# A nanobody against an archaeal nucleotidyl transferase domain

The starting design was a 120-residue nanobody (VHH) that the model could not seat on its target with any confidence. That target was an archaeal polymerase nucleotidyl transferase domain-containing protein, possibly just one domain of it.

Target sequence: MDKTANKIDKKTYQLIKKHLKFLKKFKPQKIILFGSRARGEHLEGSDVDLIIISENFQGVEFRERISRAYGLWDKKQNLDIICYTPEEIKKRINQLGIVQQAVKEGIEIKY

Starting nanobody: EVQLVESGGGLVQAGGSLRLSCAASGFTFSDNFFTWYRQAPGKEREWVAAIYEDGRTRYADSVKGRFTISRDNSKNTVYLQMNSLKPEDTAVYYCNVLIFEEEYSAKAYWGQGTQVTVSS

The predicted pose of the binder on its target:
């Protein structure tokens, strides 16, 4: 519904909305915005940090996933995009690291 | 310095062929994926074809069977062979590479583009 849009800073949403439409092609189970833009601590030039979770990444090497998901990103801000399968997320959610932090601080985007 | 330079564009009649080249320098060519995009006047830039470091290829539905992407690691060059060209293939064609600086962090580089014009 609209709860995700209400949580995300409006300028950040406008910045990424076209790329979110592109990411639908991976039929993701979840997309998570994390980092400073999710915490509301960002500057105009801050990175965009995304995790995309899709079963369609199974059997695809890590950097290849990122290359495919990076797609047509043409904004001046850097896009950091991390691509996991649901099974990989389950293993990492209880480990210290970027996934655990993103789940705690991130904003889930339904697509 | 990372550079991508496209060439081989031009004016061609519908049904004709062109071969585009993308010469790359300033990074390790063989470790990277390469992508061709195109942008027609008044339209957004659209993905056309990709070639991976292991030689696998992918194509947009609109060009499957007509376009062939290839690479020559000894010449640091990516090619796009375009056959059976149609007026709707008219666009500026861009070469793109995504270079990883860290595990999650990458930077995109683009060439200047080469114009392809297909007349009916």
């Amino acid at each position: 519904m609209d709860k995700t849009a209400n949580k995300i800073d409006k300028k950040t949403y406008q910045l990424i909305k076209k790329h979110l439409k592109f990411l639908k092609k991976f039929k993701p189970q979840k997309i998570i915005l994390f980092g400073s833009r999710a915490r509301g601590e960002h500057l105009e030039g801050s990175d965009v940090d995304l995790i995309i979770i899709s079963e369609n990444f199974q059997g695809v090497e890590f950097r290849e996933r990122i290359s495919r998901a990076y797609g047509l990103w043409d904004k001046k801000q850097n896009l950091d995009i991390i691509c996991y399968t649901p099974e990989e997320i389950k293993k990492r959610i209880n480990q210290l690291g970027i996934v655990q932090q993103a789940v705690k601080e991130g904003i889930e985007i339904k697509y | 310095e990372v550079q991508l330079v496209e060439s081989g564009g031009g004016l061609v009649q519908a049904g004709g062929s062109l071969r585009l080249s993308c010469a790359a320098s300033g990074f390790t060519f063989s470790d990277n994926f390469f992508t061709w995009y195109r942008q027609a006047p008044g339209k957004e830039r659209e993905w056309v074809a990709a070639i991976y470091e292991d030689g696998r290829t992918r194509y947009a539905d609109s060009v499957k069977g007509r376009f062939t992407i290839s690479r020559d690691n000894s010449k640091n060059t990516v090619y796009l062979q375009m056959n059976s060209l149609k007026p709707e293939d008219t666009a500026v064609y861009y070469c793109n590479v995504l270079i990883f600086e860290e595990e999650y962090s990458a930077k995109a580089y683009w060439g200047q583009g080469t114009q392809v014009t297909v007349s009916s």

Structures and effects alike were computed, each effect resting on how a predicted interface was rated, and none was measured. Residues are numbered sequentially along each chain, without an antibody numbering scheme. Each variant was built on and compared with the template, the best design up to that point.

## Around the far end of CDR3

After A106G in CDR3, the binder was predicted to hold the target about as tightly as the template did. Neither alanine nor glycine gave a reliable placement, so there were no contacts to compare, and the template stayed.

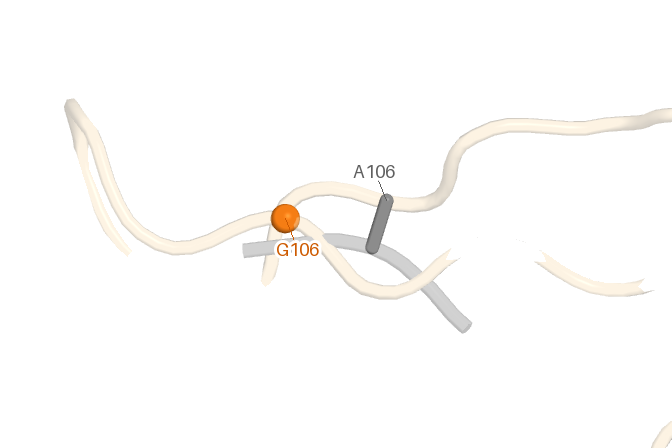
The A106G site, with no target residue near enough to draw; in close-ups the old side chain is gray, the new one orange and target residues blue. Only one of the repeated predictions is pictured each time, with dashes for its possible hydrogen bonds; the text counts only contacts that most of the models share.

Y104G, S105T and A106G together sent predicted binding down. They removed an aromatic ring and put two flexible glycines into CDR3, but with the placement still uncertain, contacts could not explain the drop.

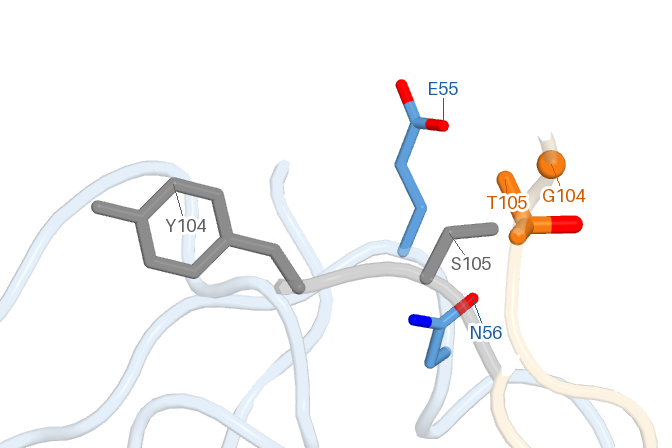
Y104G and S105T near target Glu55 and Asn56, with the old binder laid onto the new pose.

With F33Y, R58V and A108W, one in each CDR, engagement was expected to be impaired. This variant also lacked a dependable pose, and no single substitution could be blamed.

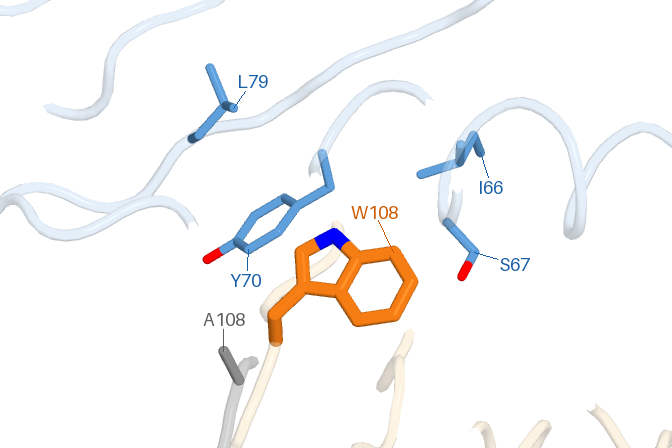
A108W with target Ile66, Ser67, Tyr70 and Leu79.

After A106H, the binder was predicted to hold on far more tightly, and this became the template. A defined complex appeared, with binder His106 lying against target Ile66, Tyr70, Asp80 and Ile81. It hydrogen-bonded to the backbone of target Leu79, while its own backbone bonded to Asp80. The ring probably anchored CDR3 between a helix and a strand, spanning a gap that alanine and glycine were too small to fill.

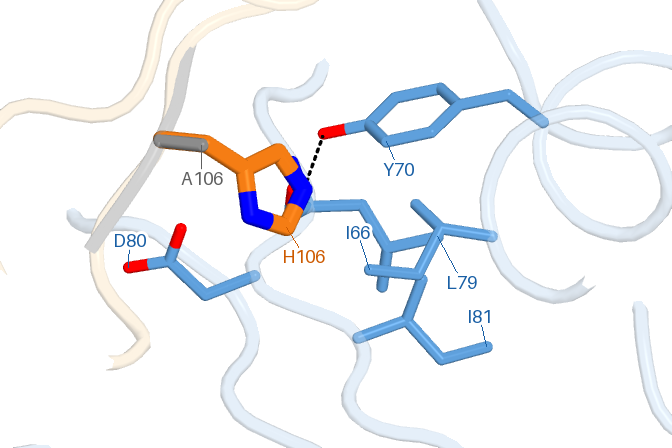
A106H among target Ile66, Tyr70, Leu79, Asp80 and Ile81, with the old binder laid onto the new pose.

## The CDRs along the target helix

Y52H and E53D in CDR2, with Y104R in CDR3, sent predicted binding sharply down. In the template, binder Tyr52 had touched and hydrogen-bonded to target Glu61, binder Glu53 had formed a salt bridge with target Arg63, and binder Tyr104 had rested on target Phe34, Ile82 and Ile98. The variant had no settled pose. Shorter reach in CDR2 or a charge on that hydrophobic patch could each have contributed.

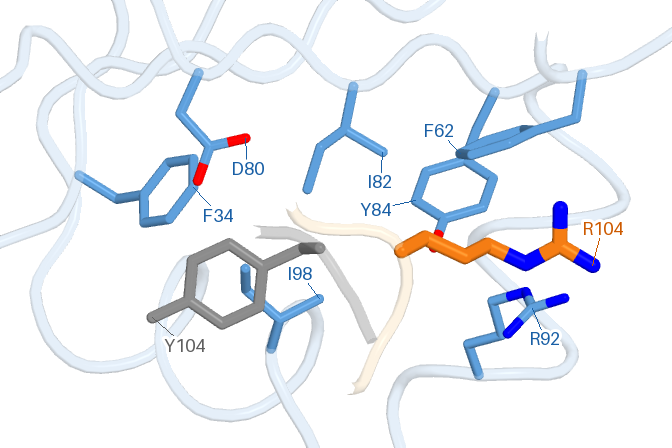
Y104R with target Phe34, Ile82, Tyr84 and Ile98.

With Y52N, L98W and E103T, engagement was expected to be severely impaired. Binder Leu98, in CDR3, had fitted against Ile66, Ser67 and Tyr70 of the target helix, while binder Glu103 only grazed target Ile98. The placement became unreliable, perhaps because tryptophan crowded the helix or asparagine fell short of target Glu61.

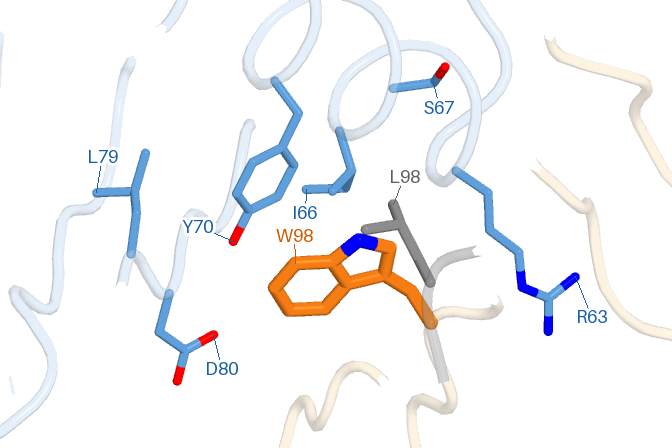
L98W beside target Ile66, Ser67 and Tyr70.

After L98V alone, the predicted hold was looser. Valine still met target Ser67 and Tyr70 but no longer reached Ile66, suggesting that leucine's extra length mattered. Binder Trp47 also left target Glu64 and Ser67. New hydrogen bonds, from binder Thr35 and Tyr37 to Ser67 and from Tyr52 to Glu64, evidently did not compensate.

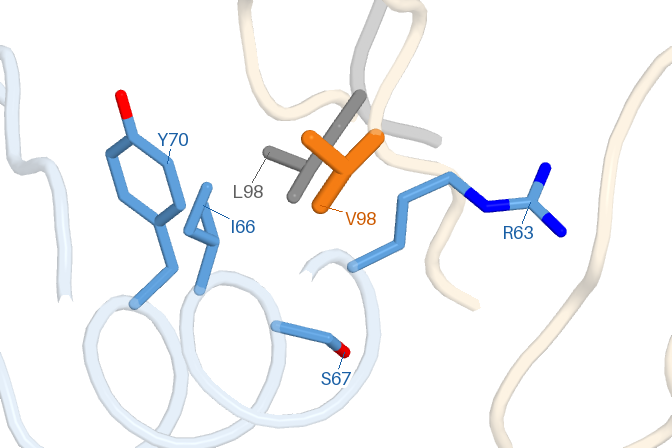
L98V with target Arg63, Ile66, Ser67 and Tyr70.

F33M, Y52R and S105G brought a steep fall in predicted binding. Binder Phe33, in CDR1, had covered target Arg63, Glu64 and Ser67, whereas binder Ser105 only brushed target Asp80. Two rings gave way to flexible chains, and although arginine might have paired with target Glu61, no trustworthy complex emerged.

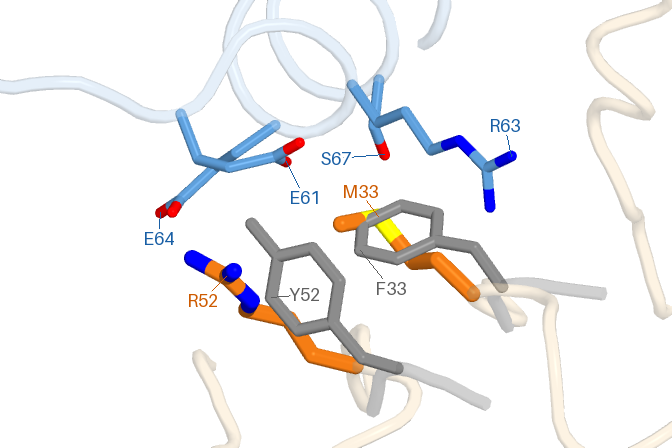
F33M and Y52R near target Glu61, Arg63, Glu64 and Ser67.

With F33Y, L98K and S105R, engagement was expected to suffer greatly. The model again could not place the binder. Lysine put a charge where leucine had met target Ile66 and Tyr70, a plausible cost, though the other substitutions were not tested separately.

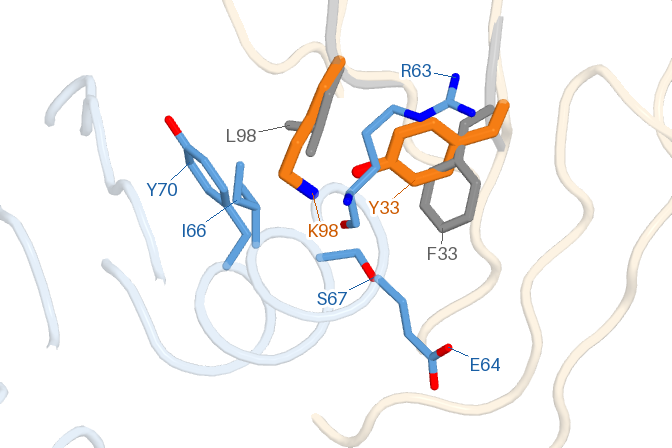
L98K and F33Y near target Arg63, Ile66, Ser67 and Tyr70, with the variant laid onto the earlier design's pose.

After F33Y, Y104F and H106A, the predicted hold was far looser and the pose was lost. The first two only added or removed a hydroxyl. The third stripped away the ring between target Ile66, Tyr70 and Ile81, making it the likeliest cause, given what A106H had done alone.

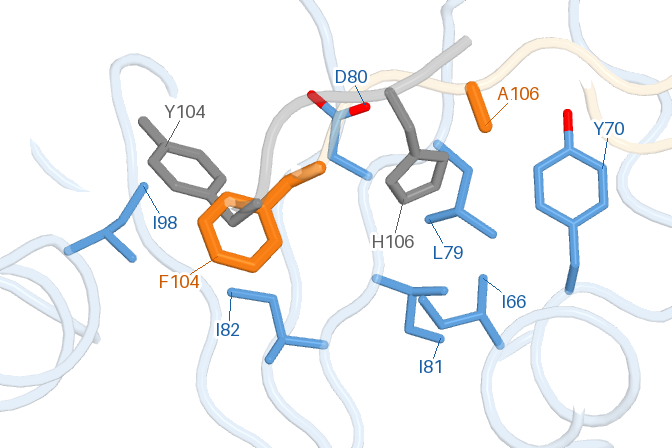
Y104F and H106A with target Ile66, Tyr70, Asp80, Ile81, Ile82 and Ile98.

Y52L left predicted binding essentially flat, and the template was kept. Leucine gave up the hydrogen bond to target Glu61 and only skimmed Glu61 and Glu64. Elsewhere, binder Glu44 lost its salt bridge to target Lys25, while binder His106 gained hydrogen bonds to target Asn78 and the Ile81 backbone. These shifts may have offset one another.

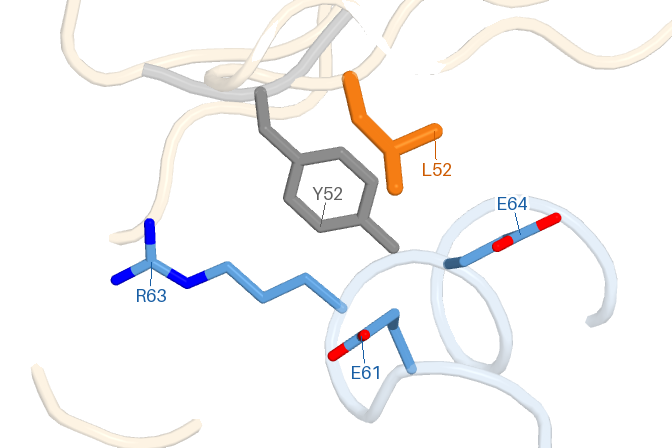
Y52L beside target Glu61, Arg63 and Glu64.

With F33Y, L98E and Y104N, engagement was expected to be badly impaired. No stable placement remained. Glutamate would be costly to bury against target Ile66 and Tyr70, and asparagine offered less surface to target Ile82 and Ile98, but their shares could not be separated.

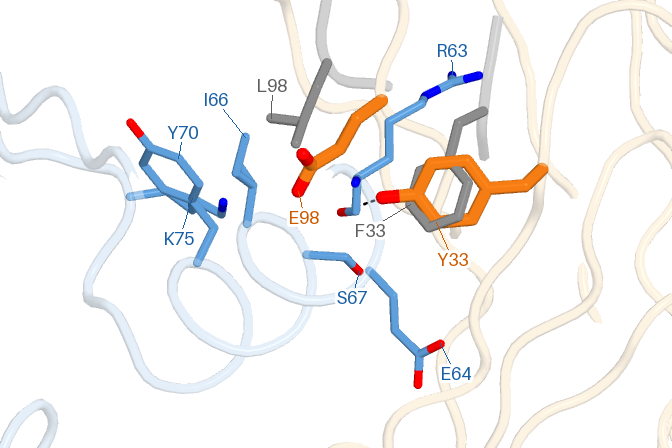
F33Y and L98E near target Arg63, Glu64, Ile66, Ser67 and Tyr70.

## The middle of CDR3 and its neighbours

After E102S, Y104Q and H106F, the binder was predicted to hold more tightly, and all three entered the template. Position 102 made no lasting contact before or after. Binder Gln104 left target Phe34, kept Ile82 and Ile98, and added a hydrogen bond to Tyr84. Binder Phe106 stayed against target Ile66 and Tyr70 without histidine's hydrogen bonds, suggesting that a ring was the main requirement there.

Binder Glu103 also gained a salt bridge to target Arg92, and binder Tyr52 switched its hydrogen bond from target Glu61 to Glu64. The gain belonged to the set as a whole.

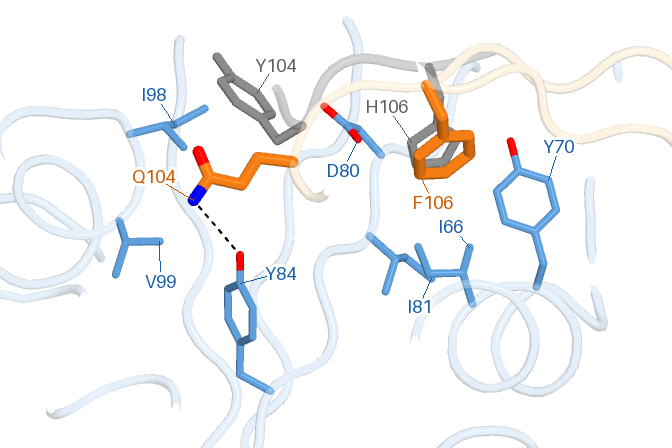
H106F and Y104Q with target Ile66, Tyr70, Tyr84 and Ile98.

E103H took predicted binding down. Binder Glu103 had leaned on target Phe62 and paired with Arg92, whereas histidine only grazed Phe62 and lost the salt bridge. A negative charge therefore seemed to suit this spot.

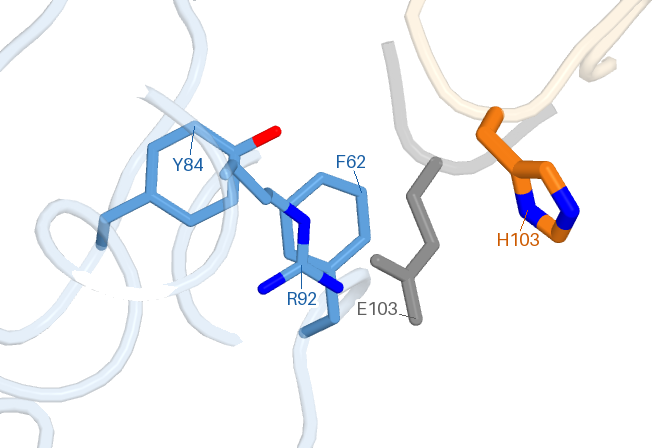
E103H with target Phe62, Tyr84 and Arg92.

With L98I, engagement was expected to be strongly impaired. Isoleucine touched the same target residues as leucine, Ile66 and Ser67, so its own contacts did not explain the loss. As with valine, binder Trp47 left Ser67 while Thr35 and Tyr37 bonded to it. A branch close to the backbone, common to both replacements, may have fitted poorly against the helix.

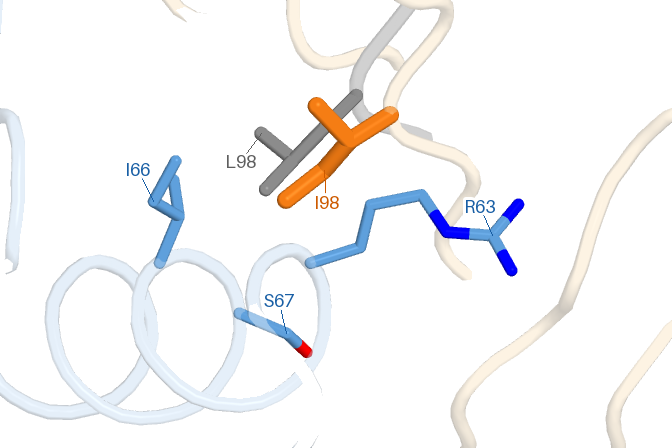
L98I against target Arg63, Ile66 and Ser67.

After Y52L on this newer template, the predicted hold was far looser. Tyrosine had touched target Glu61 and hydrogen-bonded to Glu64, while leucine kept only a glancing contact with Glu61. Binder Trp47 again left target Ser67. The same substitution had been neutral earlier, so the tyrosine's value apparently depended on the surrounding interface.

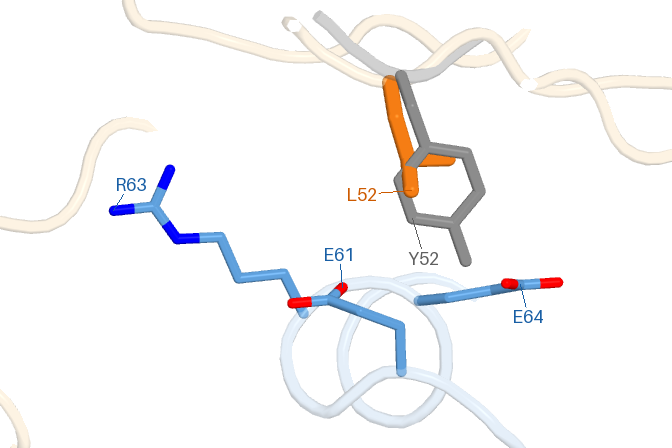
Y52L with target Glu61, Arg63 and Glu64.

F33V, R56K and I99G raised predicted binding and were carried forward. Binder Arg56, in CDR2, had sat near the like-charged target Arg63, whereas Lys56 formed a salt bridge with Glu64. Binder Val33 only brushed target Arg63 and Ser67, perhaps making room for binder Asp31, which now paired with Arg63. Position 99 had no persistent contact either way.

Better charge pairing was a plausible explanation, though no substitution was isolated. Binder Trp47 left target Ser67 here too, so that contact was evidently dispensable.

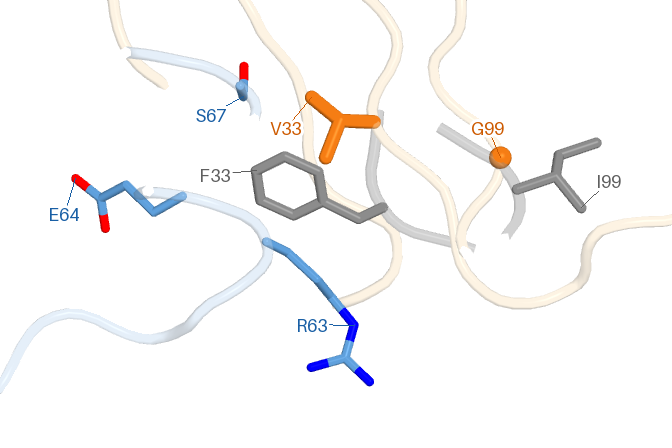
F33V and I99G near target Arg63, Glu64 and Ser67.

## The assembled interface

That variant was the best overall, with a confidently modelled interface and far stronger predicted binding than the start. Its net substitutions were F33V, R56K, I99G, E102S, Y104Q and A106F.

Final nanobody: EVQLVESGGGLVQAGGSLRLSCAASGFTFSDNVFTWYRQAPGKEREWVAAIYEDGKTRYADSVKGRFTISRDNSKNTVYLQMNSLKPEDTAVYYCNVLGFESEQSFKAYWGQGTQVTVSS

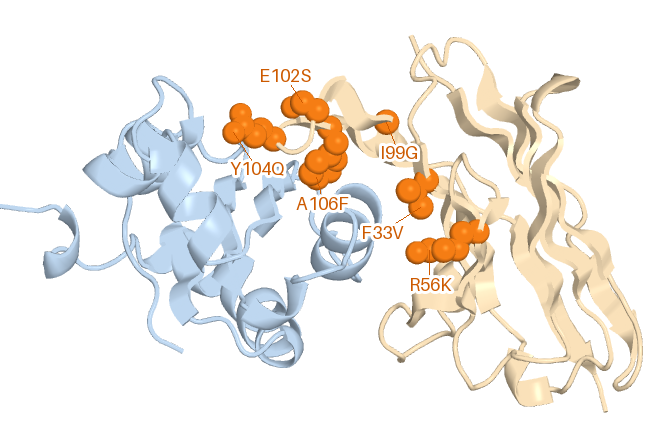
The final complex, with the target pale blue, the binder pale orange and side chains that differ from the start as orange spheres.

The predictions favored covering the target's helix from Phe62 to Tyr70 and the neighbouring strand with nonpolar side chains. Binder position 106 needed a ring, histidine or phenylalanine, against target Ile66, Tyr70, Asp80 and Ile81, and position 98 did best with leucine. Binder Phe100 covered target Phe62, Arg63 and Ile66, Ala108 and Trp110 met Tyr70, and Tyr37 reached Gly71 and Leu72, though none of these was varied alone.

Around that core, the predictions favored complementary polar groups. Binder Glu103 paired with target Arg92, and both it and Gln104 hydrogen-bonded to target Tyr84. Binder Asp31 faced target Arg63, binder Lys56 and Arg58 faced Glu64, and Tyr52 lay across both target residues.

The clearest things to avoid were a small side chain at 106, valine or isoleucine at 98, histidine in place of Glu103 and, in the later interface, leucine at 52. Charged or very bulky residues at 98 also looked unfavorable, although they were only tried alongside other substitutions.